# Side-chain substitutions in a minibinder for Rpo4

The target was DNA-directed RNA polymerase subunit Rpo4 from the Asgard group.

Target sequence: MEDIKMVKEKIKETQLTLAEVKNILQKREKEGELSYVQRVTLDYANKMTSLTVQQARSLVKELVNMGVSENTAIQIVNALPEYKEELNVFLTGEKNFAPEEIEAMLKKIKEYKQ

Starting binder sequence: SEEERELEELADQFLDLVDEAGSSGAPKRVVSAFGSKVVAALATDDIESVREALSSMEDVISRLRRRR

Here is the predicted structure of the unmutated complex.
């Protein structure tokens, strides 16, 4: 089964959330051994996200609707920043957002972290 | 392959930086912000992006260690 190769190709074209990466690698682990890099990736994803795939993609969509590029939105969802200083690390290279927009993003992120 | 070996070496560097950040008391939000960038780059097999993300993470951790 070449599912991991197809995932790598999809990641290069459209970035995946950590929740999606986690789901794919857990399935691969049940079917066989993970490579070292895949193991590192899965271990980190397990540590860093509690979101379901549905939750992760919903948050990506909300951030994109607020004007964030899709790749940046995915990076934000993968990190789930709590403070504007953290969020601003990811927004480098995006358009300038008003302070109210930054606070709205943080509020939305907090709603998903529960 | 040569690409696979380089990615494995970069993954090792990432794990070392995570351990170093934990030992230095770096805030979780700093580790999270840069660690997720590294993992996303590793997931795309984009060696140049992995190097950039690791360099940024190392620099931030190094500055935090000097202050603390």
């Amino acid at each position: 089964m070449e599912d991991i190769k197809m995932v790598k190709e999809k990641i290069k074209e459209t970035q995946l959330t950590l929740a999606e990466v986690k789901n794919i690698l857990q399935k691969r682990e049940k079917e066989g051994e993970l490579s070292y890099v895949q193991r590192v990736t899965l271990d980190y994803a397990n540590k860093m996200t509690s979101l379901t795939v549905q939750q992760a993609r919903s948050l990506v969509k909300e951030l994109v609707n607020m004007g964030v590029s899709e790749n940046t939105a995915i990076q934000i969802v993968n990190a789930l920043p709590e403070y504007k200083e953290e969020l601003n690390v990811f927004l480098t290279g995006e358009k300038n957002f008003a302070p109210e927009e930054i606070e709205a993003m943080l509020k939305k992120i907090k709603e998903y972290k529960q | 392959s040569e690409e696979e070996r380089e990615l494995e070496e970069l993954a090792d560097q990432f794990l070392d930086l995570v351990d170093e950040a934990g030992s230095s008391g770096a805030p979780k939000r700093v580790v999270s912000a840069f660690g997720s960038k590294v993992v996303a780059a590793l997931a795309t097999d984009d060696i140049e992006s992995v190097r950039e993300a690791l360099s940024s993470m190392e620099d931030v951790i190094s500055r935090l260690r000097r202050r603390r």

All structures and binding outcomes described here were predicted by computer, not measured in the laboratory.

## The binder's first two helices

The first candidate changed binder valine 18 to leucine and valine 39 to alanine, and predicted binding was improved. The longer Leu18, in helix 1, reached the target's Tyr44, which valine had not. Ala39, in helix 2, kept its contact with that ring but gave up the target's Leu18. The pair may have fitted better around the tyrosine, and this became the best design so far.

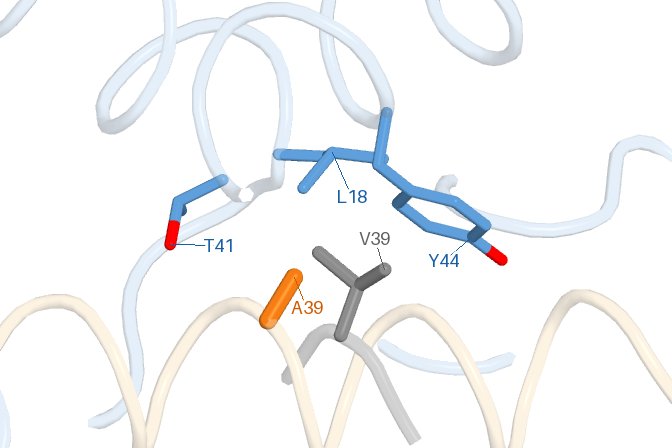
Valine 39 to alanine beside target Leu18, Thr41 and Tyr44, with the old side chain gray, the new one orange and target residues blue. Throughout, dashed lines are the polar contacts of just the one model drawn; the text counts only contacts that most of the models share.

Changing leucine 7 to phenylalanine and leucine 15 to lysine was predicted to diminish binding. Phe7, like leucine, only grazed the target's Val37. Lys15 still lay against target Val40 and added a hydrogen bond to target Tyr36, but a charge may be costly beside such nonpolar surface. Neither substitution was kept.

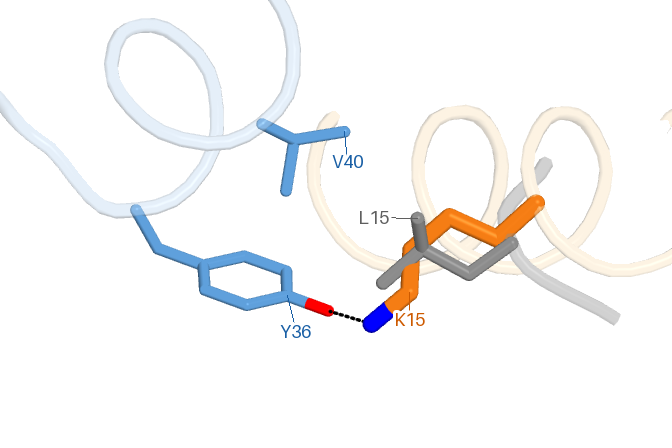
Leucine 15 to lysine near target Tyr36 and Val40.

With leucine 42 changed to tyrosine and aspartate 46 to asparagine, predicted binding was greatly reduced, and the pair was discarded. Leu42 had rested on the target's Val37, and Asp46, in a loop, had formed a salt bridge with target Lys12. The new complex could not be modelled reliably, so crowding by tyrosine and loss of the charge pair remained only possible causes.

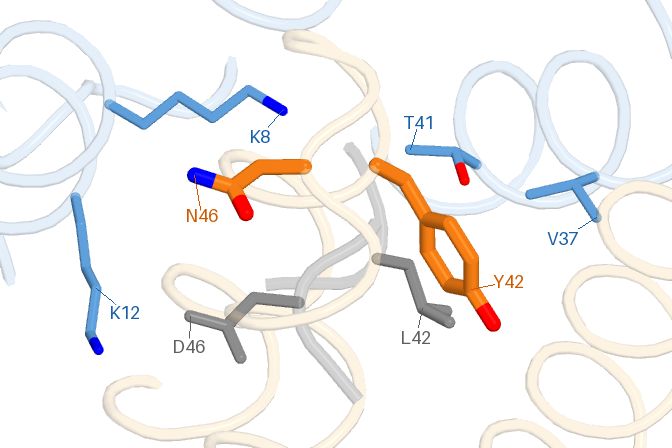
Leucine 42 to tyrosine and aspartate 46 to asparagine, with target Lys8, Lys12, Val37 and Thr41.

Alanine 33 to proline, together with serine 36 to glycine, left predicted binding essentially unchanged. Pro33 touched the target's Ala79 as well as Phe90. Gly36 lost serine's packing against target Leu18 and Asn78 but kept the backbone hydrogen bond to target Tyr44. Gain and loss may have cancelled, and the pair was not adopted.

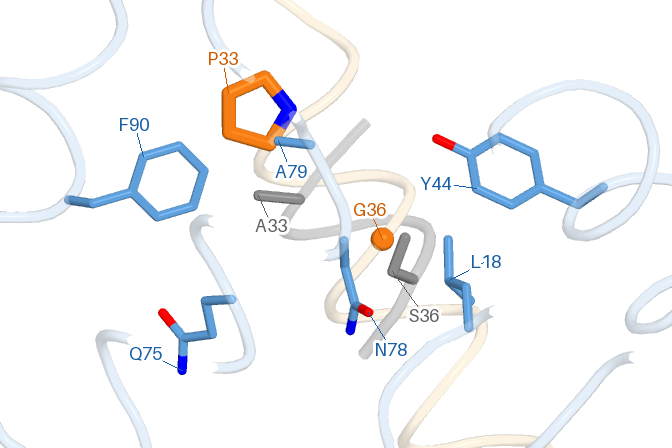
Serine 36 to glycine and alanine 33 to proline among target Leu18, Tyr44, Asn78, Ala79 and Phe90.

A candidate changing leucine 15 to methionine and threonine 44 to serine was predicted to bind worse and was dropped. Methionine covered the target's Val40 as leucine had, while serine lost only a glancing contact with target Ile11. These small differences did not clearly explain the result.

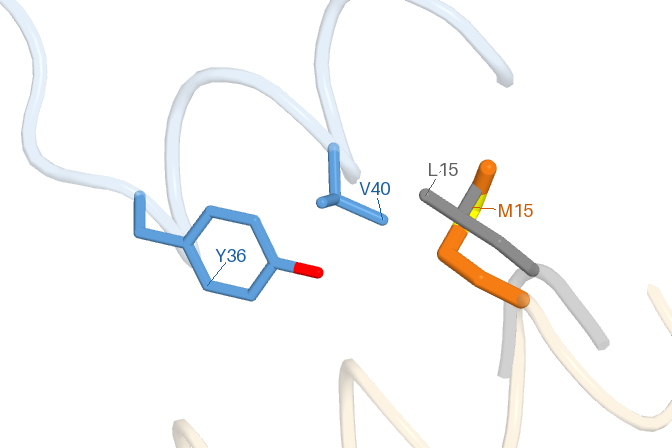
Leucine 15 to methionine near target Tyr36 and Val40.

Substituting phenylalanine 14 to tyrosine and arginine 29 to leucine was expected to hurt binding severely. Phe14 had packed against the target's Tyr44, while Arg29 had made a salt bridge with target Glu82 and a hydrogen bond to the backbone of target Leu80. The candidate gave no trustworthy placement from which to assign blame, and it was set aside.

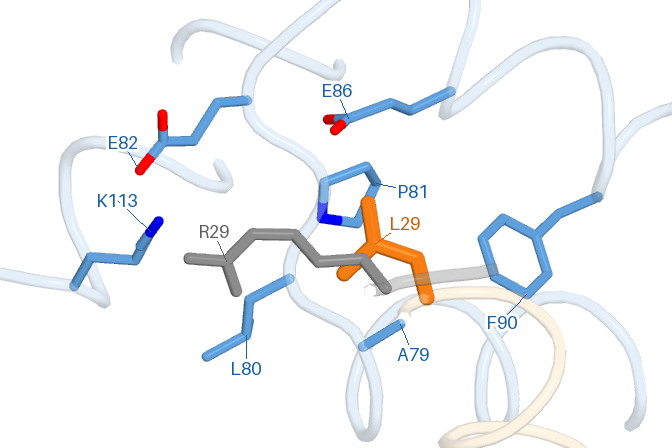
Arginine 29 to leucine, with target Ala79, Leu80, Pro81, Glu82, Glu86, Phe90 and Lys113.

## Along helix 2 and its flanks

Glycine 35 to glutamate and alanine 40 to valine were together predicted to boost binding greatly. Glycine had scarcely reached the target's Tyr44, whereas Glu35 both lay against it and formed a hydrogen bond, a good match for an aromatic ring bearing a hydroxyl. The binder's new Val40 met the target's Leu16, a nonpolar contact that alanine had lacked. Although binder Ala11 lost touch with the target's Val40, this became the best design so far.

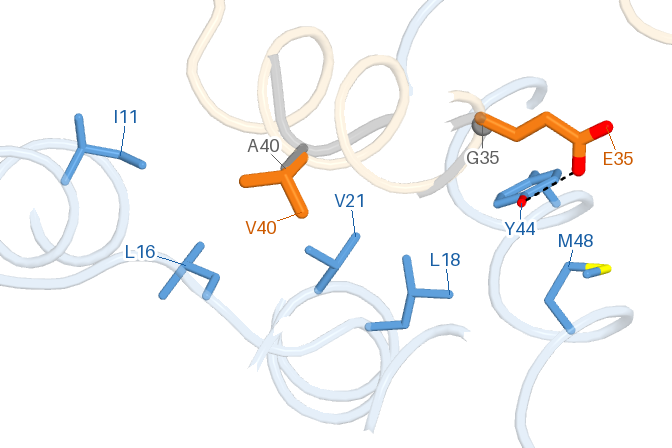
Glycine 35 to glutamate and alanine 40 to valine, with target residues including Leu16 and Tyr44.

The next candidate changed arginine 29 to leucine, lysine 37 to arginine and threonine 44 to leucine, and it was predicted to bind better. Leu29 gave up arginine's salt bridge, backbone hydrogen bonds and proximity to the like-charged target Lys113, and settled against target Ala79, Pro81, Glu86 and Phe90. Leu44 reached target Leu16, while Arg37 only brushed target Glu13 and Thr14. The binder also shifted, bringing its Phe34 against target Val7 and Lys10.

Broader nonpolar packing plausibly explained the gain, and all three substitutions entered the best design so far. Leu29's acceptability here cast suspicion on Tyr14 in the earlier pair, although the surrounding sequence had since changed.

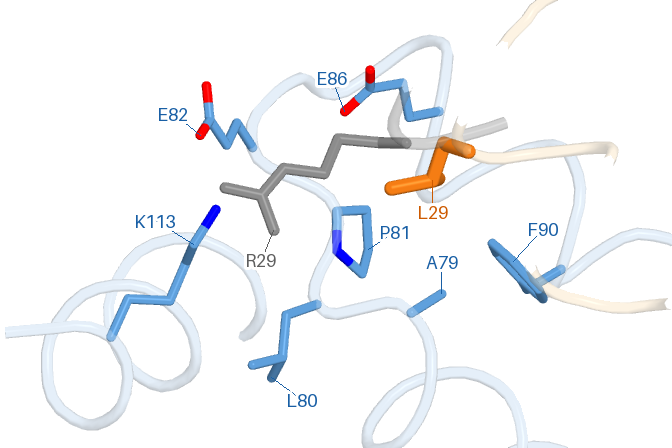
Arginine 29 to leucine beside target Ala79, Pro81, Glu82, Glu86 and Phe90.

Predicted binding was reduced when glycine 25 went to arginine, serine 32 to alanine and glutamate 58 to serine. Position 25, in a loop, and position 58, in helix 3, made no lasting target contact before or after. Ala32 lost only a faint touch on the target's Ala79. The contacts offered little explanation, and the candidate was not retained.

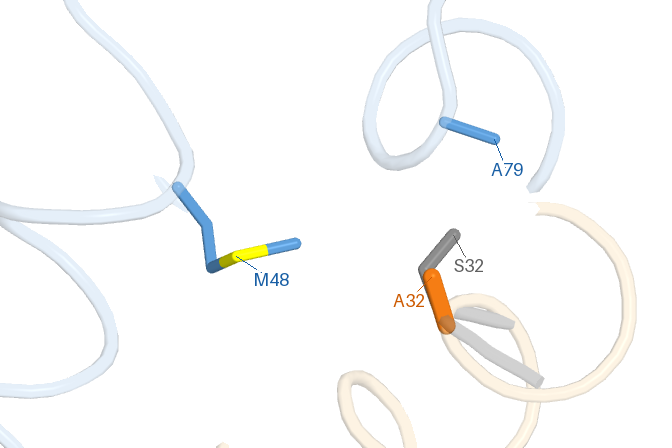
Serine 32 to alanine near target Met48 and Ala79.

Pairing glycine 25 to arginine with alanine 53 to leucine was predicted to diminish binding sharply. Neither position engaged the target, yet the binder moved: its Leu29 left target Ala79 and Pro81, and its Phe34 left target Val7. The loop may have needed glycine's flexibility, or leucine may have crowded the fold at helix 3. Both substitutions were rejected.

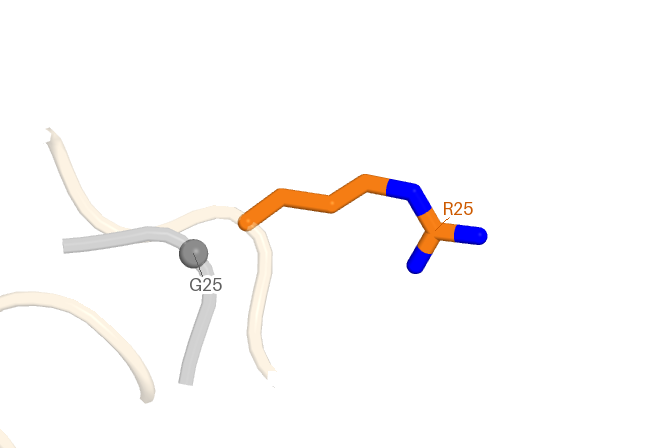
Glycine 25 to arginine, with no target residue close enough to be drawn.

## Contacts around the target's Tyr36 and Tyr44

A candidate changing glutamate 8 to leucine, leucine 42 to serine and glutamate 52 to aspartate was predicted to bind far worse and was discarded. Leu8 lost glutamate's contacts with the target's Tyr36 and Val37. Ser42 gained a backbone hydrogen bond to target Gln38 but also left target Val37, while position 52 stayed clear of the target. Binder Asp12 and Phe14 lost their holds on target Tyr36 and Tyr44, respectively, suggesting that helix 1 had loosened.

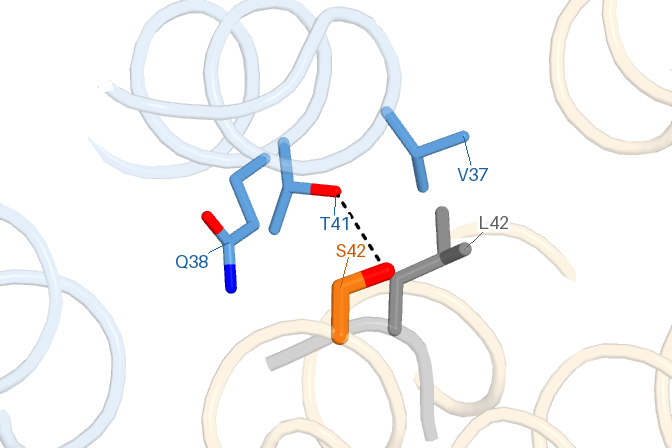
Leucine 42 to serine beside target Val37, Gln38 and Thr41.

Serine 36 to tyrosine, combined with aspartate 59 to glutamine, was expected to hurt binding and was not kept. Tyr36 extended serine's contacts to the target's Tyr44, Met48 and Ala79 and hydrogen bonded to the backbone of target Asn78. Neutral Gln59, however, lost the salt bridge to target Lys10. That loss may have outweighed the added packing, or the ring itself may have fitted poorly.

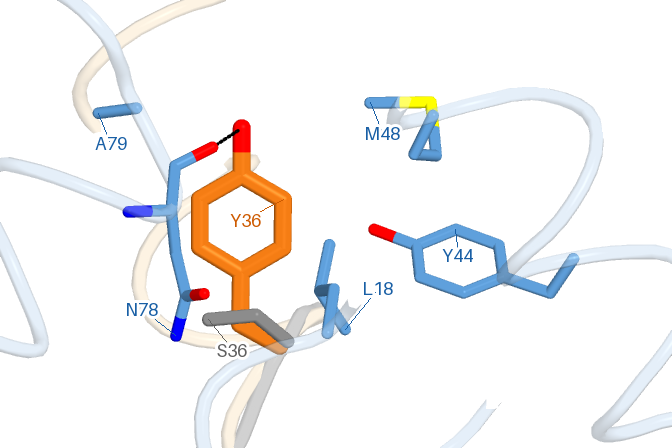
Serine 36 to tyrosine among target Leu18, Tyr44, Met48, Asn78 and Ala79.

Changing alanine 11 to isoleucine and glutamate 35 to tyrosine greatly reduced predicted binding. Ile11 touched the target's Val37, as alanine had. Tyr35 lay against target Tyr44 without glutamate's hydrogen bond, and binder Phe14 and Leu18 both lost that ring. The extra bulk may have pushed helix 1 away, and the pair was set aside.

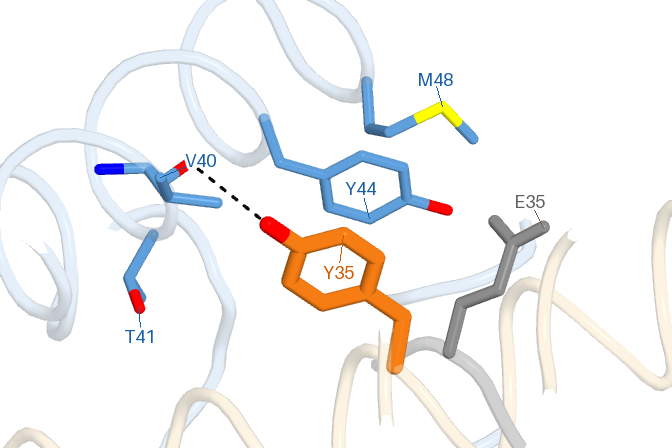
Glutamate 35 to tyrosine near target Val40, Thr41, Tyr44 and Met48.

## The face toward the target's N-terminal segment

With alanine 33 changed to proline, glutamate 58 to serine and arginine 63 to glutamate, predicted binding was about unchanged. Pro33 preserved the contact with the target's Phe90, and position 58 remained off the interface. Glu63 removed a positive charge near target Lys10 but lost arginine's contact with target Met6, perhaps an even trade. The best design so far stood.

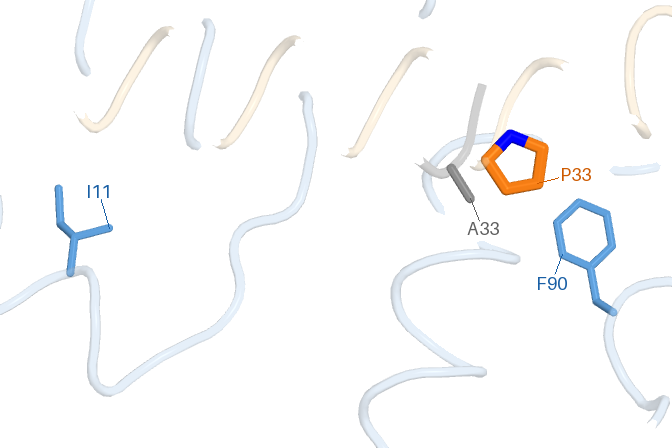
Alanine 33 to proline with target Ile11 and Phe90.

Leucine 15 to glutamate, phenylalanine 34 to leucine and leucine 64 to isoleucine were jointly predicted to diminish binding substantially, and none was kept. Glu15 hydrogen bonded to the target's Tyr36 but placed a charge beside target Val40. Leu34 lost the aromatic ring's contacts with target Val7, Lys10 and Ile11, and Ile64 lost target Asp3. Any of these could have contributed.

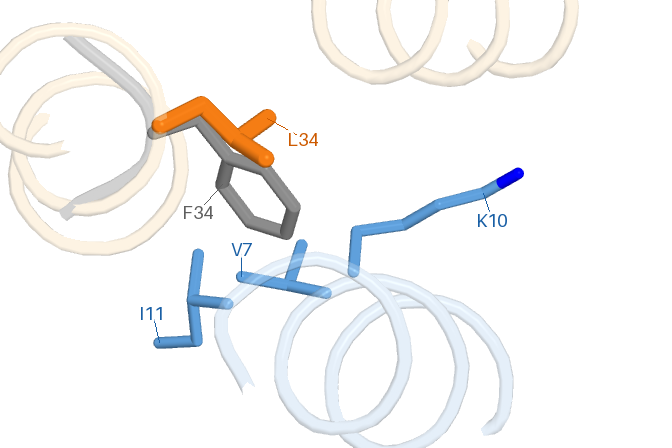
Phenylalanine 34 to leucine beside target Val7, Lys10 and Ile11.

Another candidate changed phenylalanine 34 to lysine and arginine 37 to glutamate; it was predicted to bind worse and was dropped. Glu37 found a hydrogen bond to the target's Gln75, but Lys34 abandoned the patch that phenylalanine had covered. Binder Asp59 and Arg63 also lost target Lys10 and Met6, respectively. As with leucine, the result suggested that this site suited a broad nonpolar ring.

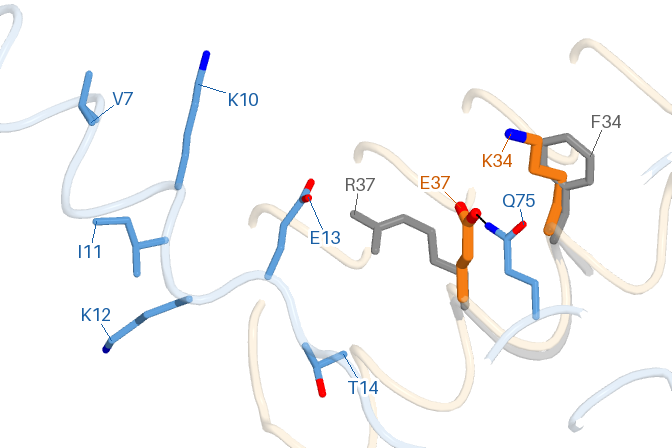
Phenylalanine 34 to lysine and arginine 37 to glutamate, with target residues including Val7, Lys10, Ile11 and Gln75.

Substituting leucine 7 to glutamate, serine 32 to asparagine and arginine 63 to valine was expected to hurt binding badly. Glu7 still skimmed the target's Val37, Asn32 lost a marginal contact with target Ala79, and Val63 retained target Met6. Binder Glu8 slipped off target Val37, but such modest changes did not account for so large an effect. The candidate was rejected.

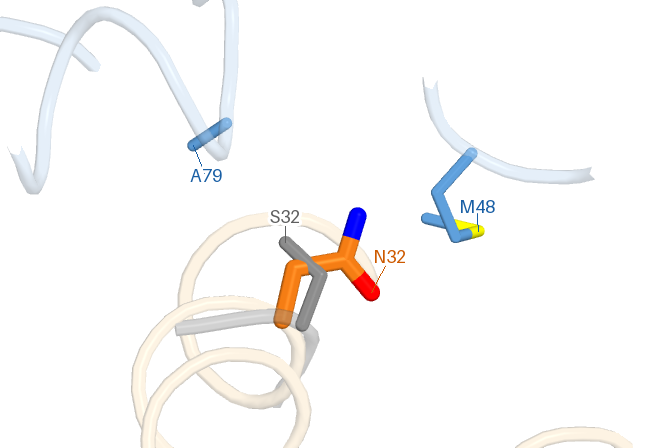
Serine 32 to asparagine near target Met48 and Ala79.

Arginine 37 to tyrosine with arginine 63 to glutamate was predicted to bind far worse and was not adopted. Tyr37 pressed against the target's Ile11 and Glu13, where arginine had made only light contact, and Glu63 kept target Met6. Meanwhile, binder Leu29 lost target Ala79 and binder Ala33 lost target Phe90. Since Glu63 had appeared in a neutral candidate, tyrosine was the likelier cause, perhaps by displacing helix 2.

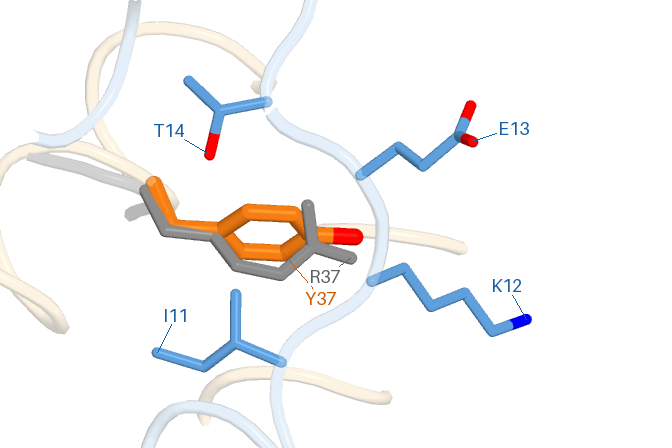
Arginine 37 to tyrosine beside target Ile11, Lys12, Glu13 and Thr14.

## What the predictions favored

The best design overall carried Leu18, Leu29, Glu35, Arg37, Ala39, Val40 and Leu44. It was predicted to bind far better than the starting design, with a confidently modelled interface.

Final binder sequence: SEEERELEELADQFLDLLDEAGSSGAPKLVVSAFESRVAVALALDDIESVREALSSMEDVISRLRRRR

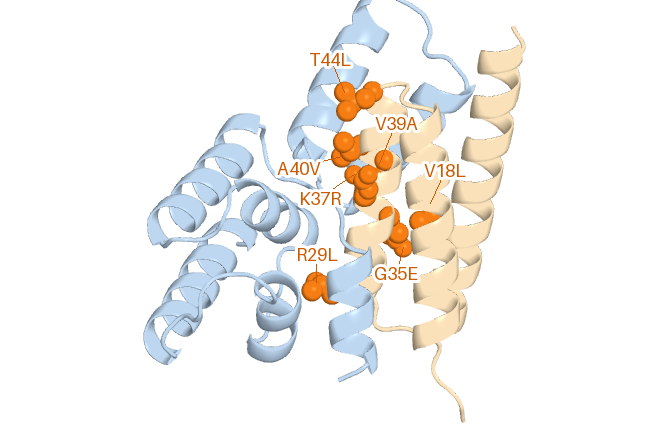
The final complex, with the target pale blue, the binder pale orange and side chains that differ from the start shown as orange spheres.

Because substitutions always came in groups, preferences at single positions remained inferences. The predictions favored surrounding the target's Tyr44 with nonpolar binder residues Phe14, Leu18 and a small Ala39, plus Glu35 as a hydrogen-bond partner. They also favored aliphatic side chains on the other nonpolar patches: binder Val40 and Leu44 on target Leu16, binder Leu29 near target Pro81 and Phe90, binder Leu15 on target Val40, and binder Leu42 on target Val37. Aromatic binder Phe34 suited the surface of target Val7, Lys10 and Ile11. Acidic residues completed the interface, with binder Glu8 and Asp12 at target Tyr36 and binder Asp59 opposite target Lys10.

The predictions argued against charges at binder positions 15 and 34, loss of the loop's Gly25, and tyrosine at positions 14, 35, 36, 37 or 42. Added bulk or a new hydrogen bond was not enough in itself; the favored candidates extended nonpolar packing while keeping their hold on the target's Tyr44.